# Side-chain choices for a minibinder against an archaeal ferritin-like protein

A surface that mixes hydrophobic and charged side chains poses a chemical problem: a binder must cover the nonpolar patches while compensating any polar groups it removes from water. Here a 78-residue minibinder faces such a site on a ferritin-like domain-containing protein from unclassified Candidatus Bathyarchaeota.

Target sequence: MPVAERLEMLSELEEKYAVELEREYRGYGNELVRELISSVMIDSKKHAGLYKAAAMIAKGKSLAITEEEYMVLEKNLELHIEKEKEMLEAVTQLMDEVEDKRIKKLLTIIYEDELMHHPFMTSFLELVLKRETITEQDIWDMLFRDLPTHGHVADPYVGKDYGP

Starting binder: SEEEDNGPDEGLSPEELRERQQRRAMRFNIKNQMKDLAILMEILRDLDREAGGKFDDAKRATRLLQRIYDRFEALLKQ

Predicted starting complex, target first:
């Protein structure tokens, strides 16, 4: 199957999950459960959007990025990278301070997400700063960055514990 | 399939190697989403246990997340 078609299928799947989760969200009376479901829903929406953008790029939609667009993207990426760094520091401190194992597990999810995003955003900023054509491999690196995460077989962080 | 993509790289063209790497990366991302779902389900089960098995919202949420987890798992096996 061509890459663009595979990306579109994944986008549609994630969007379907987001809609299902949004529908179920309204049916929960407990606020904690609603927030947990909401976190999954938002994550699915994020993935659906990224897969769709990648599919559009792979199909050769207009990728003529103007100098003005590069400048806006550069500024937004720099700001986002700085906020991710601040978030990683805050989450690390909270993980050290909290005792409840369930809170530590939630913080671990947040920490791993920010840890995965930081190198992705940094690599993307480097491409933007160079004003290079964004290639299919660059898209692949941005969406599916092979960064270590906990519990994955090919994960070089196997044996490192950032939380319970 | 994951088994085909984990076979020897010898004899593959640069295009075939790139496509193999892309499929591996895609499976890796799906597995990461499944890991997060599993953690959330563990939290929900623990909350239900703490409530003496009477936390209906936690039970329903767990079943929902399990369905999504299973759909991802089925996708990995294709």
């Amino acid at each position: 199957m061509p890459v663009a078609e595979r990306l579109e299928m994944l986008s549609e799947l994630e969007e379907k999950y987001a809609v299902e989760l949004e529908r179920e969200y309204r049916g929960y009376g407990n606020e904690l459960v609603r927030e947990l479901i909401s976190s999954v829903m938002i994550d699915s929406k994020k993935h659906a959007g990224l897969y769709k953008a990648a599919a559009m790029i792979a199909k050769g939609k207009s990728l003529a990025i103007t100098e003005e667009e590069y400048m806006v993207l550069e500024k937004n990426l720099e700001l986002h990278i700085e906020k991710e760094k601040e978030m990683l520091e805050a989450v690390t401190q909270l993980m050290d301070e909290v005792e409840d194992k369930r809170i530590k597990k939630l913080l671990t999810i947040i920490y791993e997400d920010e840890l995965m995003h930081h190198p992705f955003m940094t690599s993307f900023l480097e491409l933007v700063l160079k004003r290079e054509t964004i290639t299919e491999q660059d898209i692949w690196d941005m969406l599916f960055r092979d960064l270590p995460t906990h519990g994955h077989v090919a994960d070089p962080y196997v044996g490192k514990d950032y939380g319970p | 399939s994951e088994e085909e993509d984990n076979g020897p790289d010898e004899g593959l063209s640069p295009e075939e190697l790139r496509e193999r790497q892309q499929r591996r990366a895609m499976r890796f991302n799906i597995k990461n989403q499944m890991k997060d779902l599993a953690i959330l389900m563990e939290i929900l089960r623990d909350l239900d246990r703490e409530a003496g098995g009477k936390f209906d919202d936690a039970k329903r949420a767990t079943r929902l997340l399990q369905r999504i987890y299973d759909r991802f798992e089925a996708l990995l096996k294709q």

All structures and effects on binding come from computation, not from experiment. The binder engages the target mainly through its second and third helices. Each mutant is built from, and compared with, the incumbent, the best design so far. Mutated residues always belong to the binder, and the partners they touch belong to the target.

## The two contact helices

The first mutant is M26I+D46Q, both in helix 2. M26 rests against target R6, L10 and W140, while D46 forms a salt bridge with target R102. The pair is predicted to be beneficial and becomes the incumbent. I26 keeps R6 and W140, Q46 still touches R102, and binder R23 no longer sits close to the like-charged target R6. Reduced repulsion may contribute, but neither mutation can be credited alone.

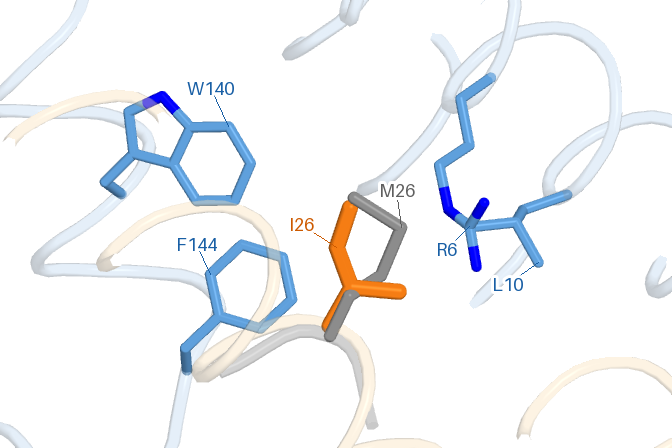
M26I beside target R6, L10, W140 and F144, with the old side chain gray, the new one orange and target residues blue. In every panel, a dashed line is a polar contact in that particular model; a bond that most other predictions lack is treated as absent in the text.

In Q22R+A25S+I26M+Q33R, the first three positions all touch target W140, while Q22 hydrogen-bonds to E136 and Q33 to E14. The combination is predicted to be deleterious and is dropped. R22 pairs with E136 and R33 with E14 and D43, but M26 leaves W140 and binder R18 loses its bridge to E136. The new ion pairs apparently fail to repay these losses.

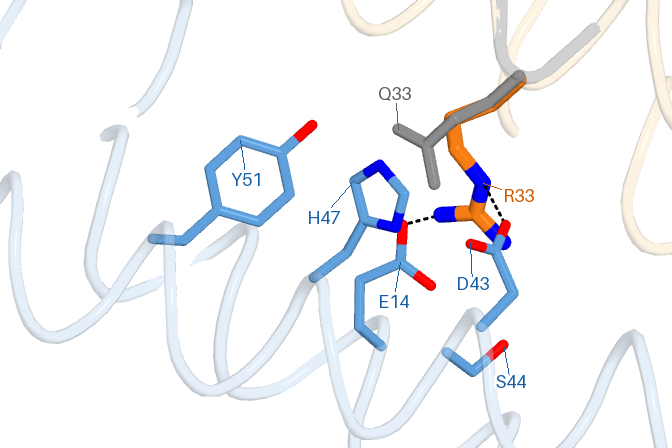
Q33R among target E14, D43, S44, H47 and Y51.

I68M alters a helix 3 residue lying against target Y17 and L21. It is predicted to be helpful and is carried forward. Methionine retains both partners and reaches V40, which binder L37 ceases to touch. The longer, unbranched chain probably fits this hydrophobic patch better.

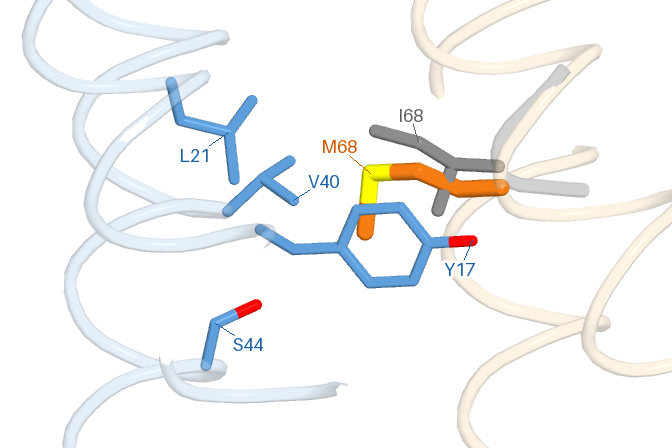
I68M with target Y17, L21, V40 and S44.

Q33Y+D36F changes the middle of helix 2, where Q33 hydrogen-bonds to target E14 and H47, and D36 lies near the acidic D113. Predicted to be beneficial, this mutant takes over as incumbent. Y33 lies against E14, D43 and H47 and hydrogen-bonds to S44 and the V40 backbone, while F36 covers V40 and I110. Added packing and the removal of a repulsive charge are both plausible causes.

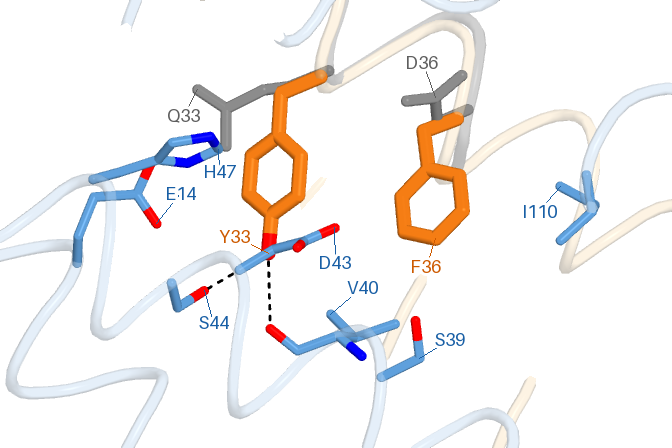
Q33Y+D36F facing target E14, S39, V40, D43, S44, H47 and I110.

## The ends and flank of helix 2

L47R places a charge where leucine touches target I103. The mutation is predicted to be strongly harmful and is rejected. No reliable pose emerges, so contacts cannot explain the result.

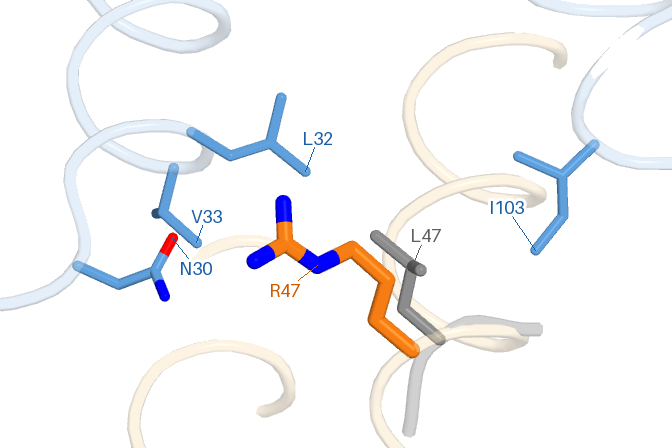
L47R, laid onto the earlier pose, near target N30, L32, V33 and I103.

R18E reverses the charge of a residue that pairs with target E136. The effect is predicted to be neutral, and the incumbent stands. E18 now lies near a like charge, which suggests that this ion pair contributes little, perhaps because water screens it.

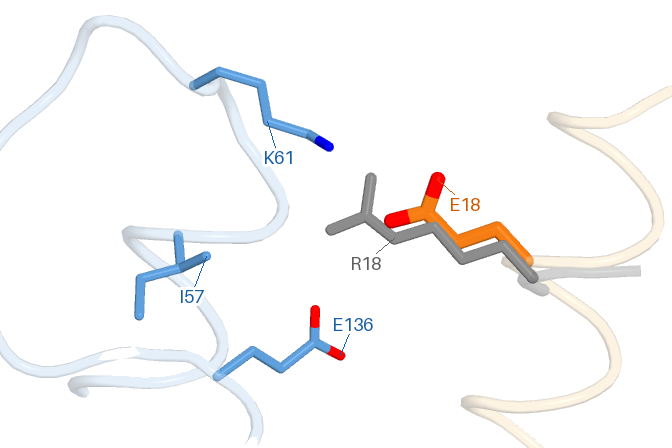
R18E with target I57, K61 and E136.

L47R+D56E again replaces the leucine on target I103, along with a helix 3 aspartate that has no steady partner. This pair is predicted to be strongly deleterious and is discarded. The binder cannot be placed with confidence, so the longer acid at position 56 offers no rescue.

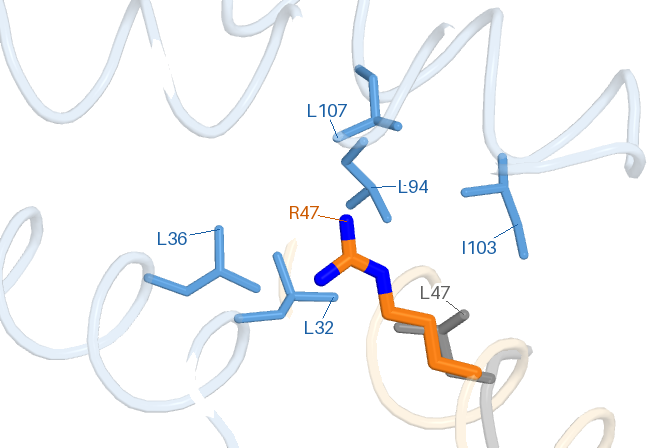
L47R, superimposed on the earlier pose, with target L32, L36, L94, I103 and L107.

K35R exchanges a lysine that only grazes target P148 and G151. It is predicted to be harmless, without a gain that would displace the incumbent. Arginine merely brushes P148 and T149, consistent with a peripheral position.

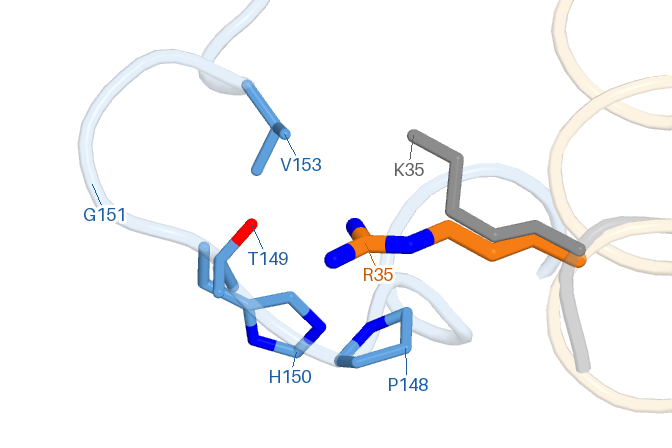
K35R beside target P148, T149, H150, G151 and V153.

## The central contacts and their surroundings

Y33R+M68I replaces the tyrosine set among target E14, D43 and H47 and the methionine spanning Y17, L21 and V40. The mutant is predicted to be harmful and is not kept. R33 forms salt bridges with E14 and D43 but lacks the hydrogen bond to the V40 backbone, and I68 does not reach V40. Charge pairing seems not to make up for the lost fit, although the two effects are not separated.

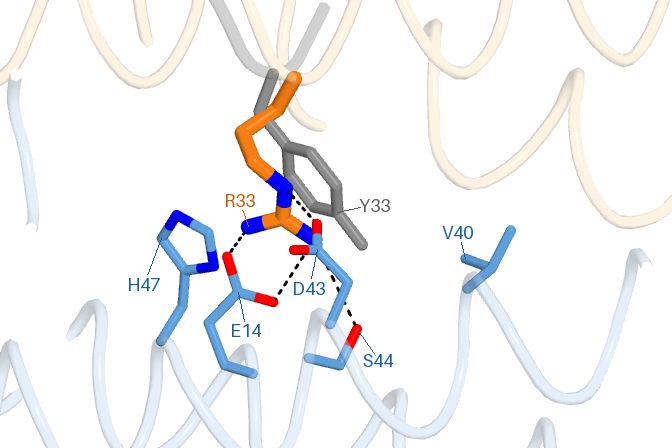
Y33R among target E14, V40, D43, S44 and H47.

R18Y+E19Q+Q21A+Q46V affects both ends of helix 2. R18 pairs with target E136, E19 touches V3, Q21 skims Y157, and Q46 hydrogen-bonds to R102. Together the mutations are predicted to be strongly deleterious, leaving the incumbent in place. Y18 hydrogen-bonds to E136 and W140, but Q19 and A21 lack steady partners, V46 only leans on R102, and binder F28 loses target L147. Several small losses may add up.

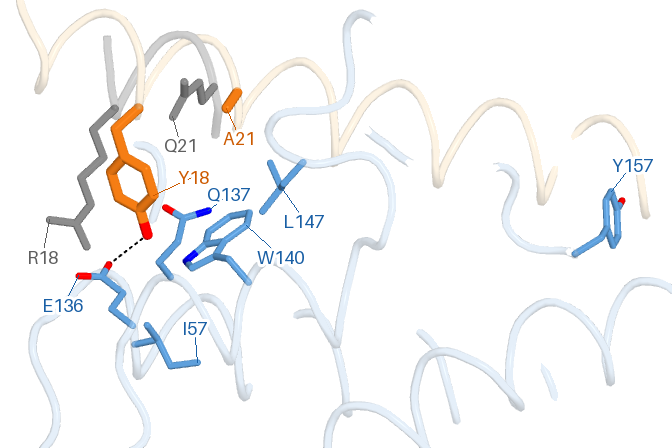
R18Y and Q21A with target I57, E136, Q137, W140, L147 and Y157.

Next comes Q22R+N32K+Q46D+F72H. Q22 touches target V3 and W140, N32 touches L147 and P148, Q46 bonds to R102, and F72 covers L13, E14 and Y17. The set is predicted to be very harmful and is rejected. R22 and K32 form salt bridges with E136 and D113, respectively, yet the pose shifts, D46 lacks the hydrogen bond to R102, and H72 loses L13. Trading nonpolar packing for polar contacts may be costly here.

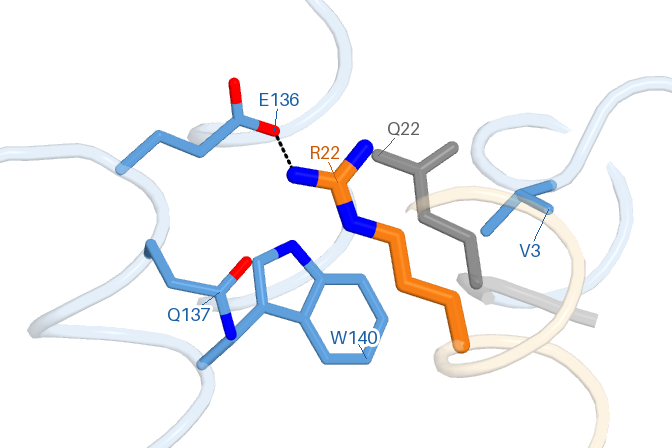
Q22R near target V3, E136, Q137 and W140.

N29L+M68I changes an asparagine resting on target L143 and the methionine that reaches V40. Predicted to be strongly deleterious, it is set aside. In a shifted pose, L29 meets Y51 and I68 loses V40. Since the loss exceeds that of Y33R+M68I, leucine may suit position 29 poorly, though no mutant isolates it.

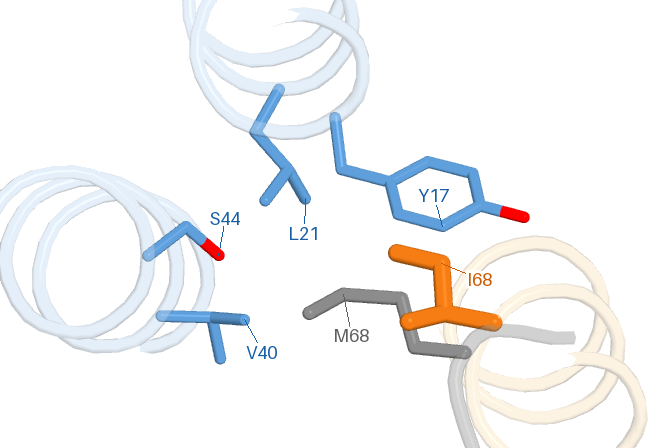
M68I with target Y17, L21, V40 and S44.

In N29S+Q46D+L47R+L75V, the outgoing residues contact target L143, R102, I103 and M9, respectively. The combination is predicted to be beneficial and becomes the incumbent. S29 hydrogen-bonds to Y51 and the L143 backbone and touches F144. R47 lies against L32 and L94, V75 keeps M9 and bonds through its backbone to R6, and binder N32 engages target R145. These gains may outweigh placing D46 near the acidic D100. The earlier L47R results evidently depend on context, but which companion mutation makes arginine acceptable is unresolved.

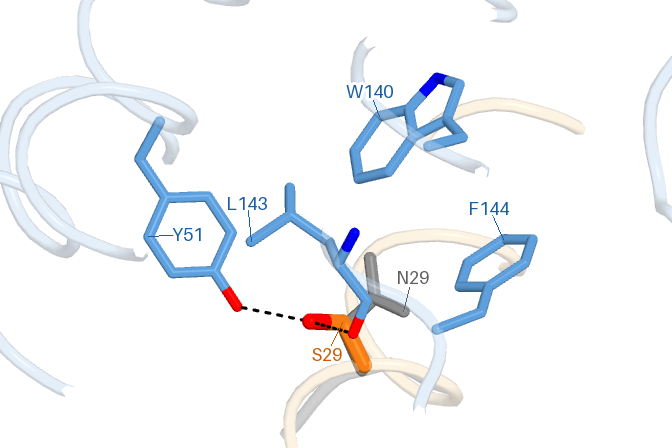
N29S beside target Y51, W140, L143 and F144.

## The target's C-terminal loop and the adjoining helices

F28H replaces a ring lying on target F144 and V153. This single mutation is predicted to be strongly harmful and is dropped. Histidine makes only glancing contact with L147, D155 and Y162, and binder S29 and N32 lose their hydrogen bonds to the target backbone. The nonpolar ring probably helps hold this loop against the binder.

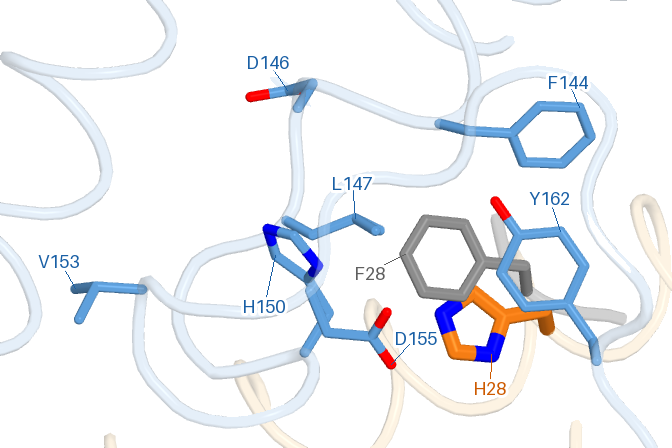
F28H with target F144, D146, L147, H150, V153, D155 and Y162.

D46N+L65V neutralizes the aspartate near target D100 and I103 and shortens a leucine touching I37 and V40. The result is predicted to be strongly deleterious, so the incumbent remains. N46 has no steady partner, V65 scarcely reaches I37, and binder F28 loses target F144. Lost packing likely outweighs any relief of repulsion.

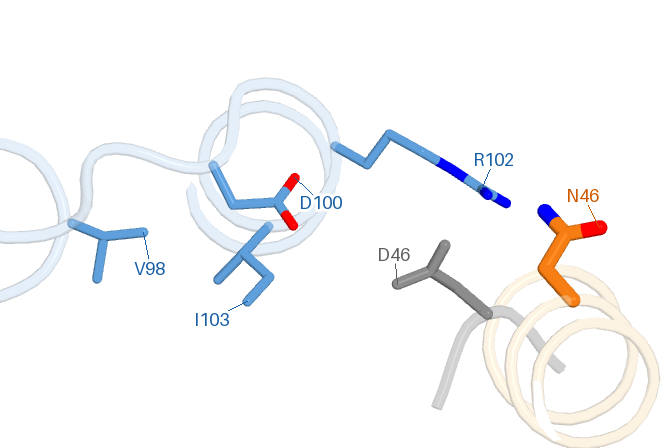
D46N near target V98, D100, R102 and I103.

A25S+F36Y+E42L+R49K runs along helix 2. A25 sits against target W140 and F144, F36 against I110 and R145, and E42 pairs with R102, which R49 also approaches. The mutant is predicted to be very harmful and is discarded. It yields no trustworthy pose. New hydroxyls at packed positions or the removal of the salt bridge could be responsible, but no contacts are available to decide.

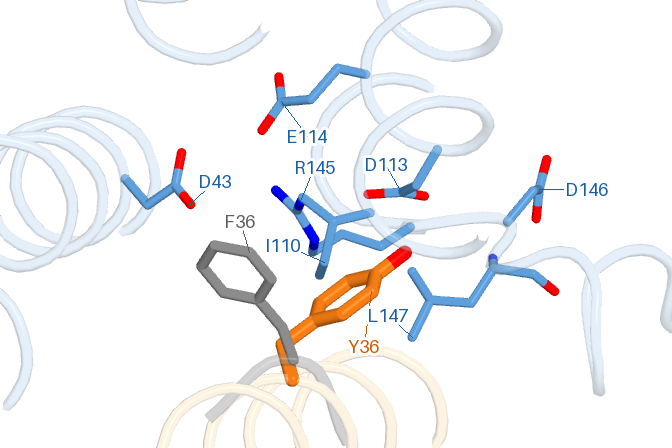
F36Y, laid onto the earlier pose, with target D43, I110, D113, E114, R145, D146 and L147.

Q21L+N32E+Y33S+M68V alters residues touching, in order, target Y157, R145, the polar cluster around H47, and the patch of Y17, L21 and V40. These mutations are predicted to be strongly deleterious and are not retained. The pose moves, L21 and E32 lack steady contacts, S33 only grazes E14 and H47, and V68 keeps just Y17. Shrinking two central side chains plausibly leaves the interface underfilled.

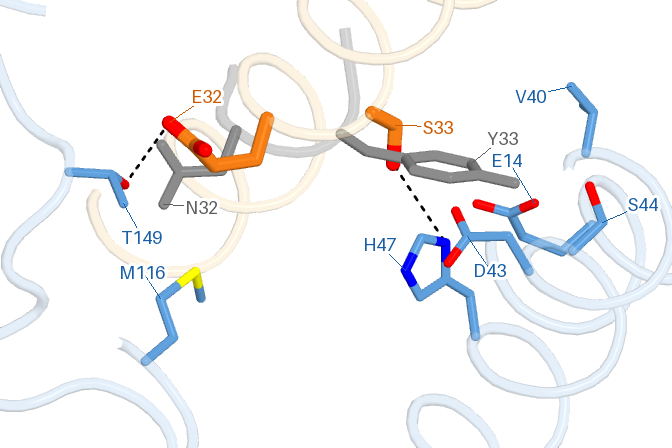
Y33S and N32E with target E14, V40, D43, S44, H47, M116 and T149.

I26Q puts an amide where isoleucine meets target R6, L7 and W140. It is predicted to be strongly harmful and is rejected. Q26 hydrogen-bonds to R6 and touches L10, but gives up L7 and W140 as the pose shifts. A hydrogen bond appears to be a poor substitute for nonpolar contact here.

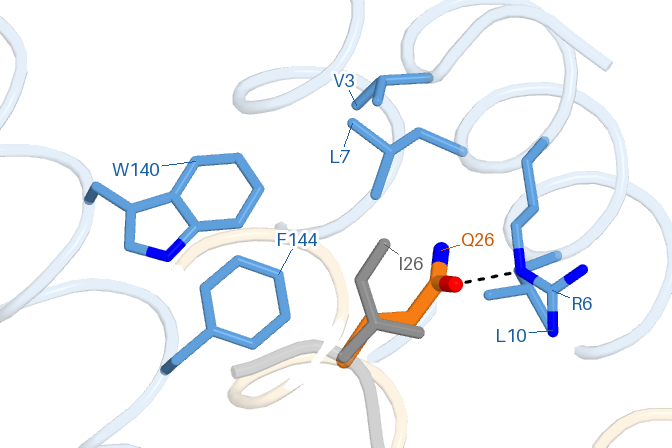
I26Q among target V3, R6, L7, L10, W140 and F144.

## The interface as a whole

The best design is the incumbent established by N29S+Q46D+L47R+L75V. It differs from the start by M26I+N29S+Q33Y+D36F+L47R+I68M+L75V, with position 46 back at aspartate. The combined change is predicted to be strongly beneficial, and the interface is modelled with confidence.

Final binder: SEEEDNGPDEGLSPEELRERQQRRAIRFSIKNYMKFLAILMEILRDRDREAGGKFDDAKRATRLLQRMYDRFEAVLKQ

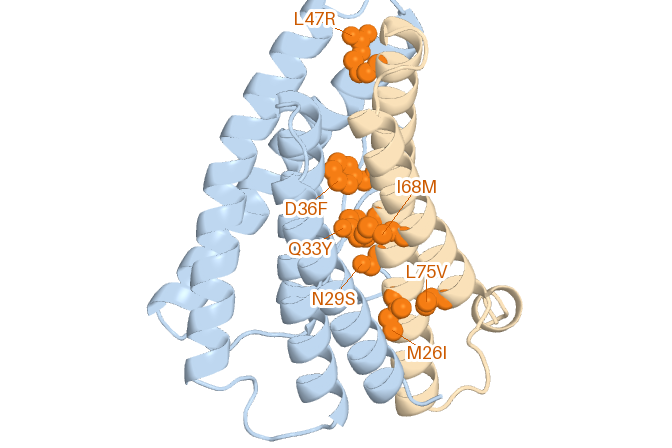
The final complex, with the target pale blue, the binder pale orange and side chains that differ from the start as orange spheres.

The predictions favor well-fitted nonpolar side chains on both binder helices. Single mutations give the clearest evidence: isoleucine at 26 against target L7 and W140, phenylalanine at 28 against F144 and V153, and methionine at 68 across Y17, L21 and V40. Combined mutations suggest, less directly, phenylalanine at 36 and 72 and leucine at 65. Where the target offers hydrogen-bond partners, the favored residues both pack and bond, with tyrosine at 33 and a small serine at 29.

Binder positions 18 and 35 tolerate the single substitutions tried, whereas arginine at 47 is favored only alongside N29S+Q46D+L75V. The predictions argue against making positions 26 or 28 polar, shortening the central side chains, or giving up packing to gain salt bridges.